Student: The target is a CueP family metal-binding protein from Corynebacterium.

Target sequence: MKLRVASSVLLMATALFTSACSSTANGLAAFDGRSAEEIIEELDQTPVTERATTFRASIHADELILSDQSEQISIEMPADKFYVSVAPYTSQTHDCFYHSLTTCTGELSNAPITVTIISDSGDTIIDKSTTTFDNGFIGMWLPRNLHGTLTIEYEGLTATQPISTDSDAPTCITTTRLF

Starting nanobody, numbered sequentially rather than by an antibody scheme: QVQLVESGGGLVQAGGSLRLSCAASGLTSGIYILAWFRRAPGKEREFVAAIRDDDGSKYYADSVKGRFTISRDHAKNTVSLQMNSLRPEDTAVYYCAARKNYGGLESYRPSEYAYWGQGTRVTVSA

Structure prediction before any mutation:
Amino acid sequence: MKLRVASSVLLMATALFTSACSSTANGLAAFDGRSAEEIIEELDQTPVTERATTFRASIHADELILSDQSEQISIEMPADKFYVSVAPYTSQTHDCFYHSLTTCTGELSNAPITVTIISDSGDTIIDKSTTTFDNGFIGMWLPRNLHGTLTIEYEGLTATQPISTDSDAPTCITTTRLF
Amino acid sequence: QVQLVESGGGLVQAGGSLRLSCAASGLTSGIYILAWFRRAPGKEREFVAAIRDDDGSKYYADSVKGRFTISRDHAKNTVSLQMNSLRPEDTAVYYCAARKNYGGLESYRPSEYAYWGQGTRVTVSA
Repeated sequence: MKLRVASSVLLMATALFTSACSSTANGLAAFDGRSAEEIIEELDQTPVTERATTFRASIHADELILSDQSEQISIEMPADKFYVSVAPYTSQTHDCFYHSLTTCTGELSNAPITVTIISDSGDTIIDKSTTTFDNGFIGMWLPRNLHGTLTIEYEGLTATQPISTDSDAPTCITTTRLF
Repeated sequence: QVQLVESGGGLVQAGGSLRLSCAASGLTSGIYILAWFRRAPGKEREFVAAIRDDDGSKYYADSVKGRFTISRDHAKNTVSLQMNSLRPEDTAVYYCAARKNYGGLESYRPSEYAYWGQGTRVTVSA
């Protein structure tokens, strides 16, 4: 008497839903050990509809400041360079002095532009074609203590204004009207 | 040491204008909210206007929208309140206040502000 049978062992997948929707990343601890450059690259290029709402990130001359409901932390900016964000516009702008990686929004998102920065001594610091971020800004790393002229061109329109990267200079420039 | 010093108060006729200024010194590094509050005789302090340091967002009490403008001068470390179309109901002592900006809070409550000026009196006559 010989017959049978391959017992199909039904694997019961125990779905332990550990709800990995930890609805709380402790957001500021996640930034420990990360450089200001890495954080800025990630956050400034995040699409506006995907930006965090549980913390804020503000760029100052010497520090990146992160804040949530209970604390502020500071991450040192590179000693040799200054991050400035520019939002060129044609019709509408807002007041800004410190660029907010999580809340600032400019008029011209994903816009092809040319950017030129020439120092007061005549050196070309920036001369490139690029595209504004989804947030409507273009972010640039510049030498510290620069004094020069910013020119932006967009679809035949031009804006020209002074720019500086002193320790008291704005990191957010929203005064660049194209015409 | 944080110090807030108001100036520009005085007596003005209804329909007139006045500009208040607040000199802010000693703010440590951080993101701040700078605000104006006022206290009318026999009333509690009420929110007037605020400006956030991180993105320049401005907030106004409904009673002053369209008439008052808050502004910030980072070079001079001042916050100002331009008050137009003044009414007798605007009569109050006006206070400059500051707090660190901890995200997720709308700060309309005086108890949330750590630093206060001594106030400047505004009187609007009928």

Tutor: All the structures and binding outcomes here are computed predictions, not experimental measurements.

Student: The first design makes the substitution D54L in the binder's CDR2, where Asp54 forms a salt bridge with target Arg56. What happens?

Tutor: Predicted binding is much weaker, and the nanobody has no reliable placement on the target. Leucine is similar in shape but uncharged, so losing the salt bridge is a likely cause. The start remains the running best.

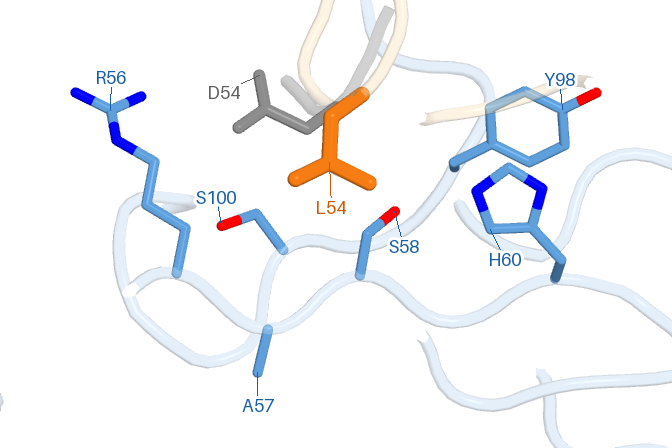
D54L is laid onto the earlier pose, with the old side chain gray, the new one orange, and target residues including Arg56, Ser58 and Tyr98 blue. These views use one predicted model apiece and draw its polar contacts as dashes; the description keeps to bonds found in a majority of the models.

Student: What about D54F, which trades the same salt bridge for an aromatic ring?

Tutor: Predicted affinity is far lower, again without a trustworthy pose. The ring cannot replace the charge and may be too bulky, so Asp54 stays.

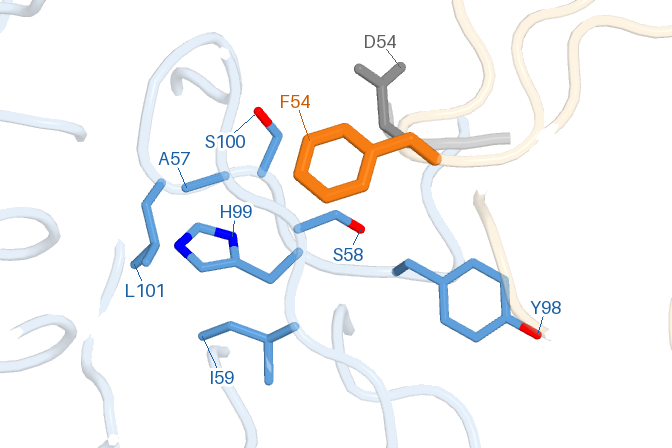
D54F is overlaid on the earlier pose near target Ser58, Tyr98 and Ser100.

Student: D53E and G56P come together in CDR2. Binder Asp53 only grazes target Tyr98, as binder Gly56 does target Asp95. How does this design fare?

Tutor: The predicted effect is negative, and neither is kept. The pose is uncertain, and such faint contacts explain little. Proline might distort the loop carrying Asp54, but the substitutions cannot be judged separately.

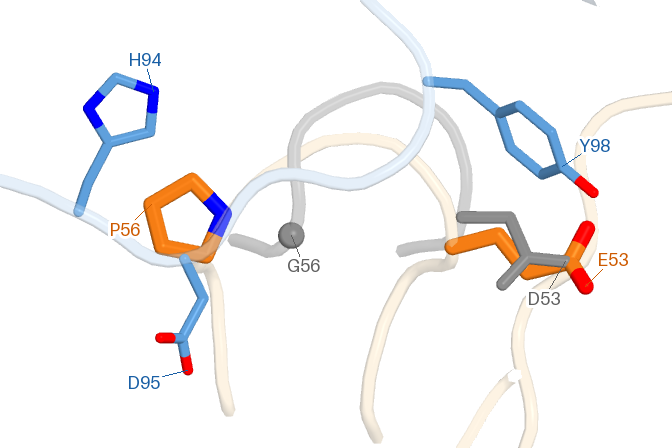
D53E and G56P are shown with target His94, Asp95 and Tyr98.

Student: In CDR3, binder Tyr102 lies against target Gln69, Ser70, Glu71 and Gln72. What does removing its hydroxyl with Y102F do?

Tutor: Predicted binding is stronger, making this the running best. Phe102 rests on the same residues, so the contacts do not explain the gain. Perhaps the ring does the useful work, while the hydroxyl costs energy to pull away from water.

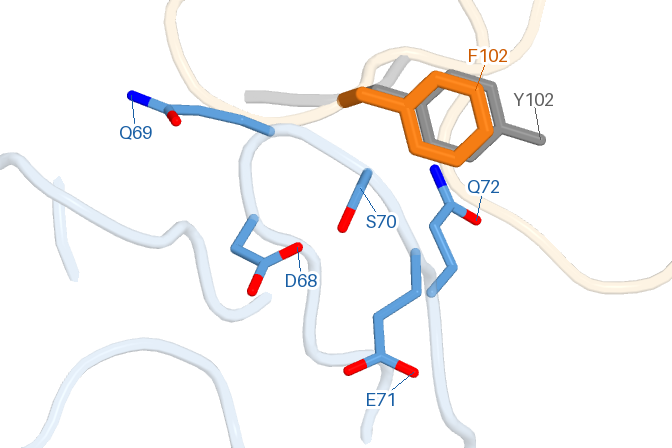
Y102F appears beside target residues Asp68 through Gln72.

Student: The next design adds I31H and R52Q. Binder Ile31, in CDR1, sits against target Ser58 and Ile65, and its backbone hydrogen-bonds to target Gln72. Binder Arg52, in CDR2, is near the similarly charged target Arg56. What is the result?

Tutor: Predicted affinity is lower, so both are dropped. His31 retains the old contacts, touches target Arg56 and hydrogen-bonds to target Ser58 and Ser67, while Gln52 hydrogen-bonds to Arg56. Binder Phe102 gains a backbone bond with target Gln69, but binder Gly103 loses its own with target Asp68. The new bonds may not repay the cost of burying polar groups, though the responsible substitution is unclear.

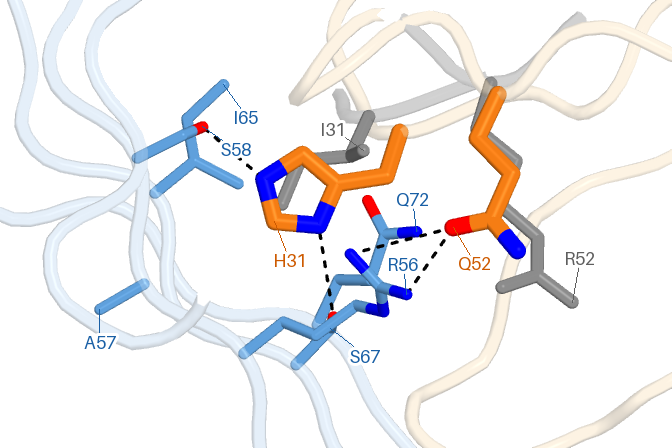
I31H and R52Q are drawn with target Arg56, Ser58, Ile65, Ser67 and Gln72.

Student: And N101R in CDR3, where the backbone of binder Asn101 hydrogen-bonds to target Ser67?

Tutor: The predicted effect is strongly negative, leaving the running best unchanged. No dependable pose emerges. A long, positive side chain may be hard to accommodate near target Arg56.

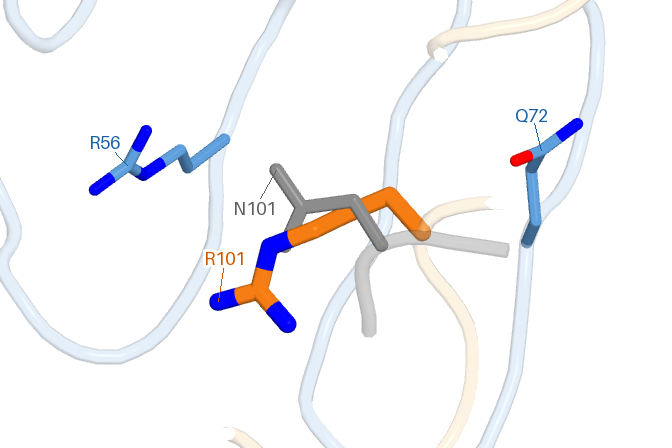
N101R is shown with target Arg56 and Gln72.

Student: Suppose I31L is paired with G103R. Binder Ile31 contacts target Ser58, Ile65 and Gln72, and Gly103, in CDR3, shares a backbone hydrogen bond with target Asp68.

Tutor: Predicted binding is about the same, and the pair is not carried forward. The pose shifts: Leu31 meets target Ser58 and Ser67, while Arg103 merely brushes target Arg56. Binder Thr28 picks up target Gln72, and binder Ser29 picks up target His60 and Tyr98, but binder Asp55 lets go of target Arg56 and Thr103. These gains and losses may cancel.

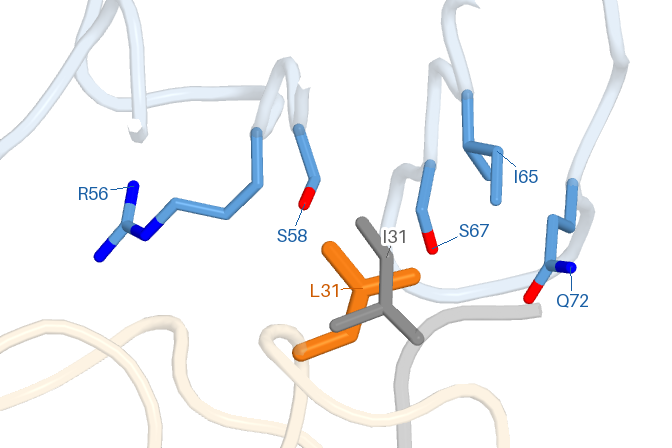
I31L appears among target Arg56, Ser58, Ile65, Ser67 and Gln72.

Student: D54K reverses the charge of binder Asp54, which rests against target Arg56 and forms a salt bridge with it. What follows?

Tutor: Much weaker predicted binding, so Asp54 is retained. There is no credible pose to inspect, but lysine probably turns attraction to Arg56 into repulsion.

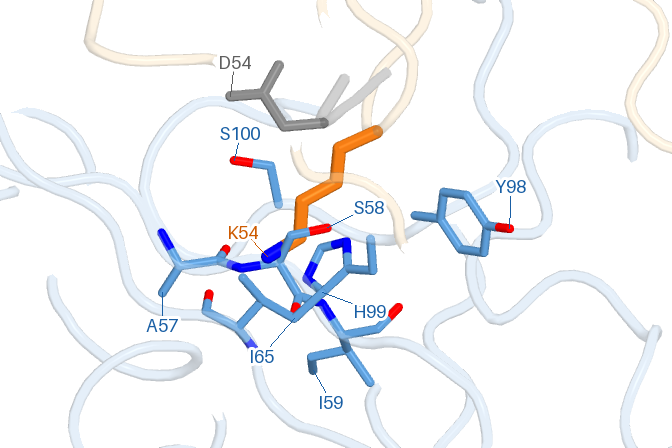
D54K is superimposed on the earlier pose near target Ser58, Ile65 and Tyr98.

Student: What about I31T with G103N? Binder Ile31 still contacts target Ser58, Ile65 and Gln72, and Gly103 still has its backbone bond with target Asp68.

Tutor: Predicted affinity is higher, and both join Phe102 in the running best. Thr31 keeps the Ile65 contact and the backbone bond to Gln72, and adds a side-chain hydrogen bond to Gln72. Asn103 preserves the Asp68 bond, hydrogen-bonds to the backbone of target Thr53 and Thr54, and nestles against target Thr54, Phe55, Arg56 and Asp68. Binder Asp55 loses its packing against target Thr103, and binder Asn101 its bond to target Ser67. The new polar contacts plausibly outweigh those losses, but neither substitution can take sole credit.

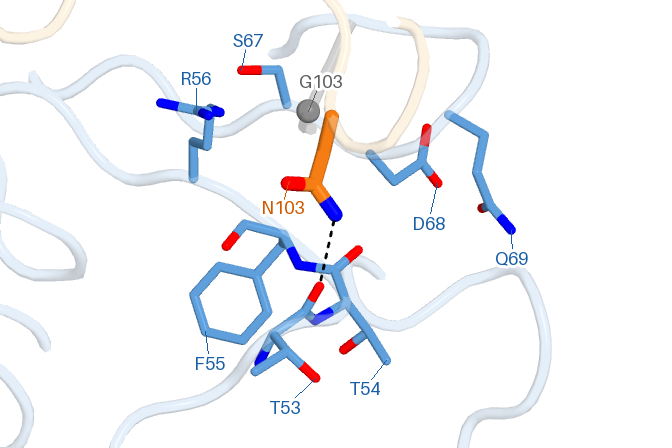
G103N is drawn with target Thr53, Thr54, Phe55, Arg56 and Asp68.

Student: N103Y then puts a ring where binder Asn103 meets target Asp68 and the stretch from Thr53 to Arg56. How does it compare?

Tutor: Predicted binding is weaker, so Asn103 stays. Tyr103 keeps most contacts and also leans on target Thr53, but the hydrogen bond to the Thr54 backbone disappears. A compact amide may suit this stretch of backbone better.

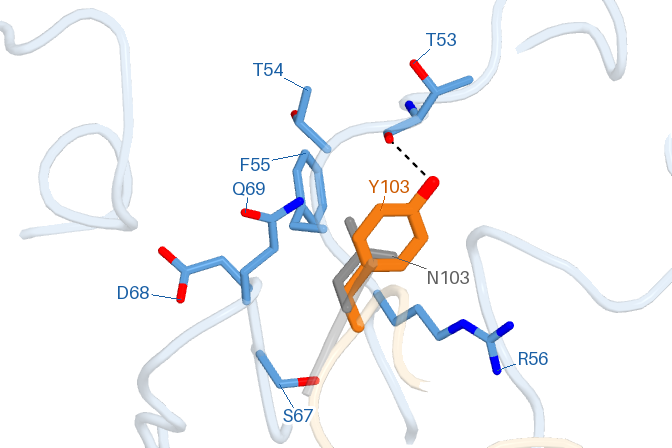
N103Y is shown beside target Thr53, Thr54, Phe55, Arg56 and Asp68.

Student: The backbone of binder Asn101 now hydrogen-bonds to target Gln72. What happens with N101G?

Tutor: The predicted effect is positive, and this becomes the running best. Gly101 keeps that bond, while binder Asn103 no longer packs against target Thr54, so the contacts offer no clear explanation. Given the arginine result too, this position may favor minimal bulk or a more flexible backbone.

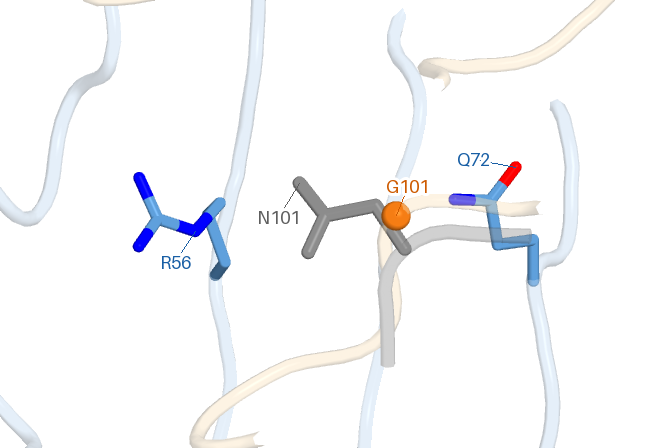
N101G appears with target Arg56 and Gln72.

Student: In CDR1, binder Gly30 lightly touches target His60, Glu63, Ile65 and Gln72. What does G30T do?

Tutor: It makes predicted affinity far lower, and Gly30 is kept. Thr30 hydrogen-bonds to Gln72, but neighboring Thr31 loses its packing against target Ile65. Adding a side chain may push the loop out of its close fit.

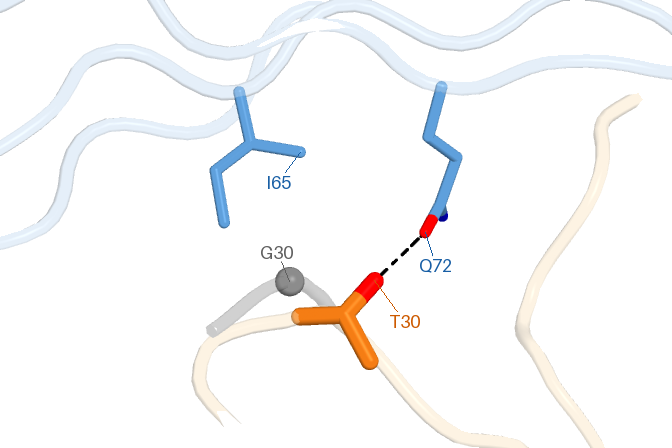
G30T is drawn next to target Ile65 and Gln72.

Student: And T31F? In the running best, binder Thr31 lies against target His60 and Ile65 and hydrogen-bonds to Gln72 through both backbone and side chain.

Tutor: Predicted binding is far weaker, so Thr31 remains. Phe31 rests on target Ser67 and Gln72 instead, keeping the backbone bond but losing the side-chain one. Binder Arg52 also stops packing against target Arg56. The ring is probably too large for the spot threonine occupies.

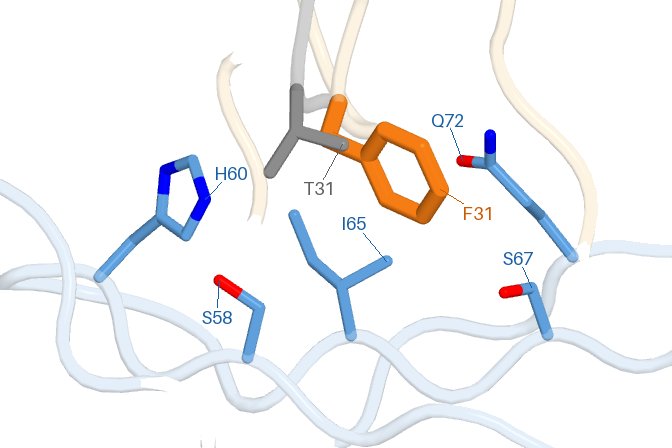
T31F is shown among target Ser58, His60, Ile65, Ser67 and Gln72.

Student: Another design combines R52Q and D55N in CDR2. Binder Arg52 touches target Arg56 despite their like charges, while binder Asp55 forms a salt bridge with Arg56 and a hydrogen bond with target Thr103. What is predicted?

Tutor: A large negative effect on predicted binding, so neither is adopted. The nanobody cannot be placed with confidence. Losing the charge of Asp55 is a plausible cause, although R52Q may contribute.

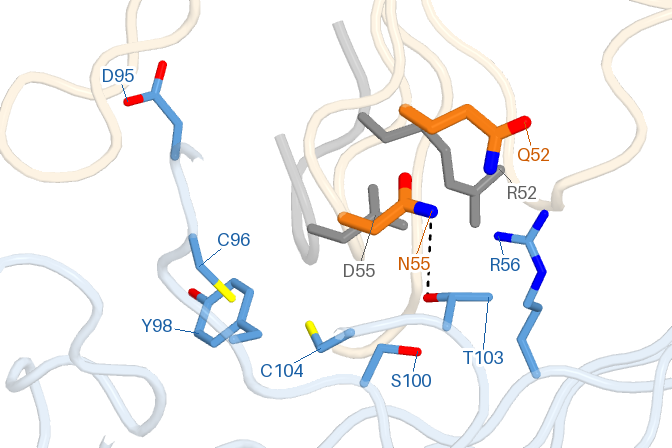
R52Q and D55N appear with target Arg56, Asp95, Tyr98 and Thr103.

Student: D54E keeps the charge and lengthens the side chain. Binder Asp54 now pairs with target Arg56, hydrogen-bonds to Ser58, fits against Ser58 and Tyr98, and shares backbone bonds with target Phe97 and Tyr98. How does glutamate do?

Tutor: Predicted affinity is much lower, and the running best stands. Again the pose is unreliable. Together with leucine, phenylalanine and lysine, this suggests that the site needs aspartate's short reach as well as its charge.

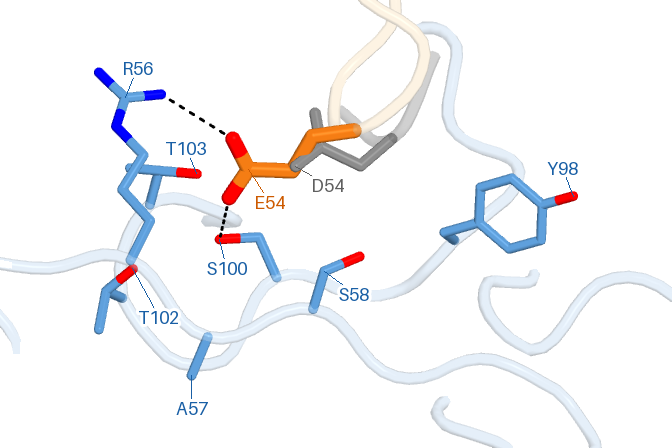
D54E is drawn with target Arg56, Ser58, Tyr98 and Ser100.

Student: What of D55Y alone, replacing the binder aspartate that links to target Arg56 and Thr103?

Tutor: The predicted effect is sharply negative, so Asp55 stays. Without a convincing pose the reason is tentative, but tyrosine adds bulk and, like asparagine, cannot form the salt bridge.

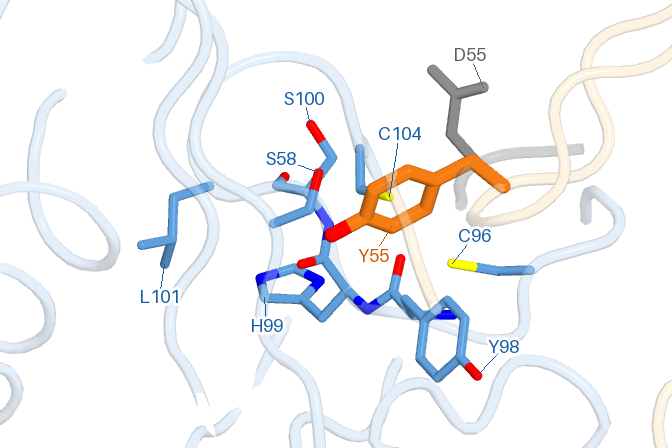
D55Y is laid onto the earlier pose near target Cys96, Tyr98, Ser100 and Cys104.

Student: Which design is best overall?

Tutor: The one carrying I31T, N101G, Y102F and G103N. Its predicted binding is much stronger than the start's, and its interface is modelled with confidence.

Its sequence is: QVQLVESGGGLVQAGGSLRLSCAASGLTSGTYILAWFRRAPGKEREFVAAIRDDDGSKYYADSVKGRFTISRDHAKNTVSLQMNSLRPEDTAVYYCAARKGFNGLESYRPSEYAYWGQGTRVTVSA

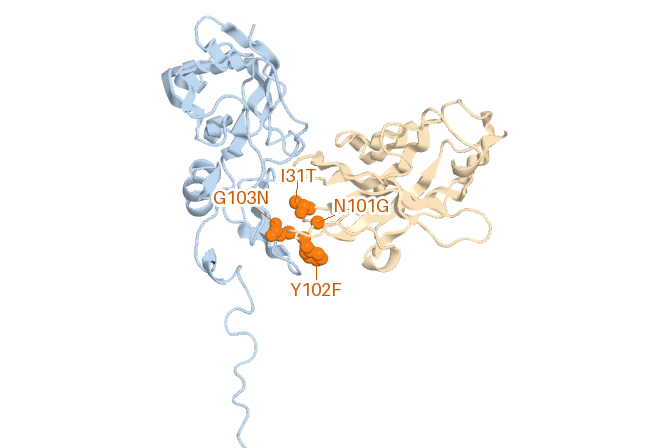
The whole final complex shows the target in pale blue and the binder in pale orange, with side chains that differ from the start as orange spheres.

Student: So what does this target want from a binder?

Tutor: In CDR2, the predictions favor aspartates at binder positions 54 and 55, both paired with target Arg56. In CDR1, they favor Gly30 beside a modestly sized residue such as Thr31, which reaches target Ile65 and Gln72. In CDR3, they favor glycine at 101, a phenylalanine ring at 102 along target Gln69 to Gln72, and a small amide at 103 for the backbone of target Thr53 and Thr54. Binder Lys58 also pairs with target Asp95, and framework His74 rests on target Phe97 and Tyr98, though no design tests their importance.

The predictions argue against neutralizing, reversing or lengthening Asp54, removing the charge at 55, adding bulk at 30 or 101, and placing large rings at 31 or 103. They also caution against choosing a substitution for a new hydrogen bond alone, since preserving the surrounding fit appears to matter more.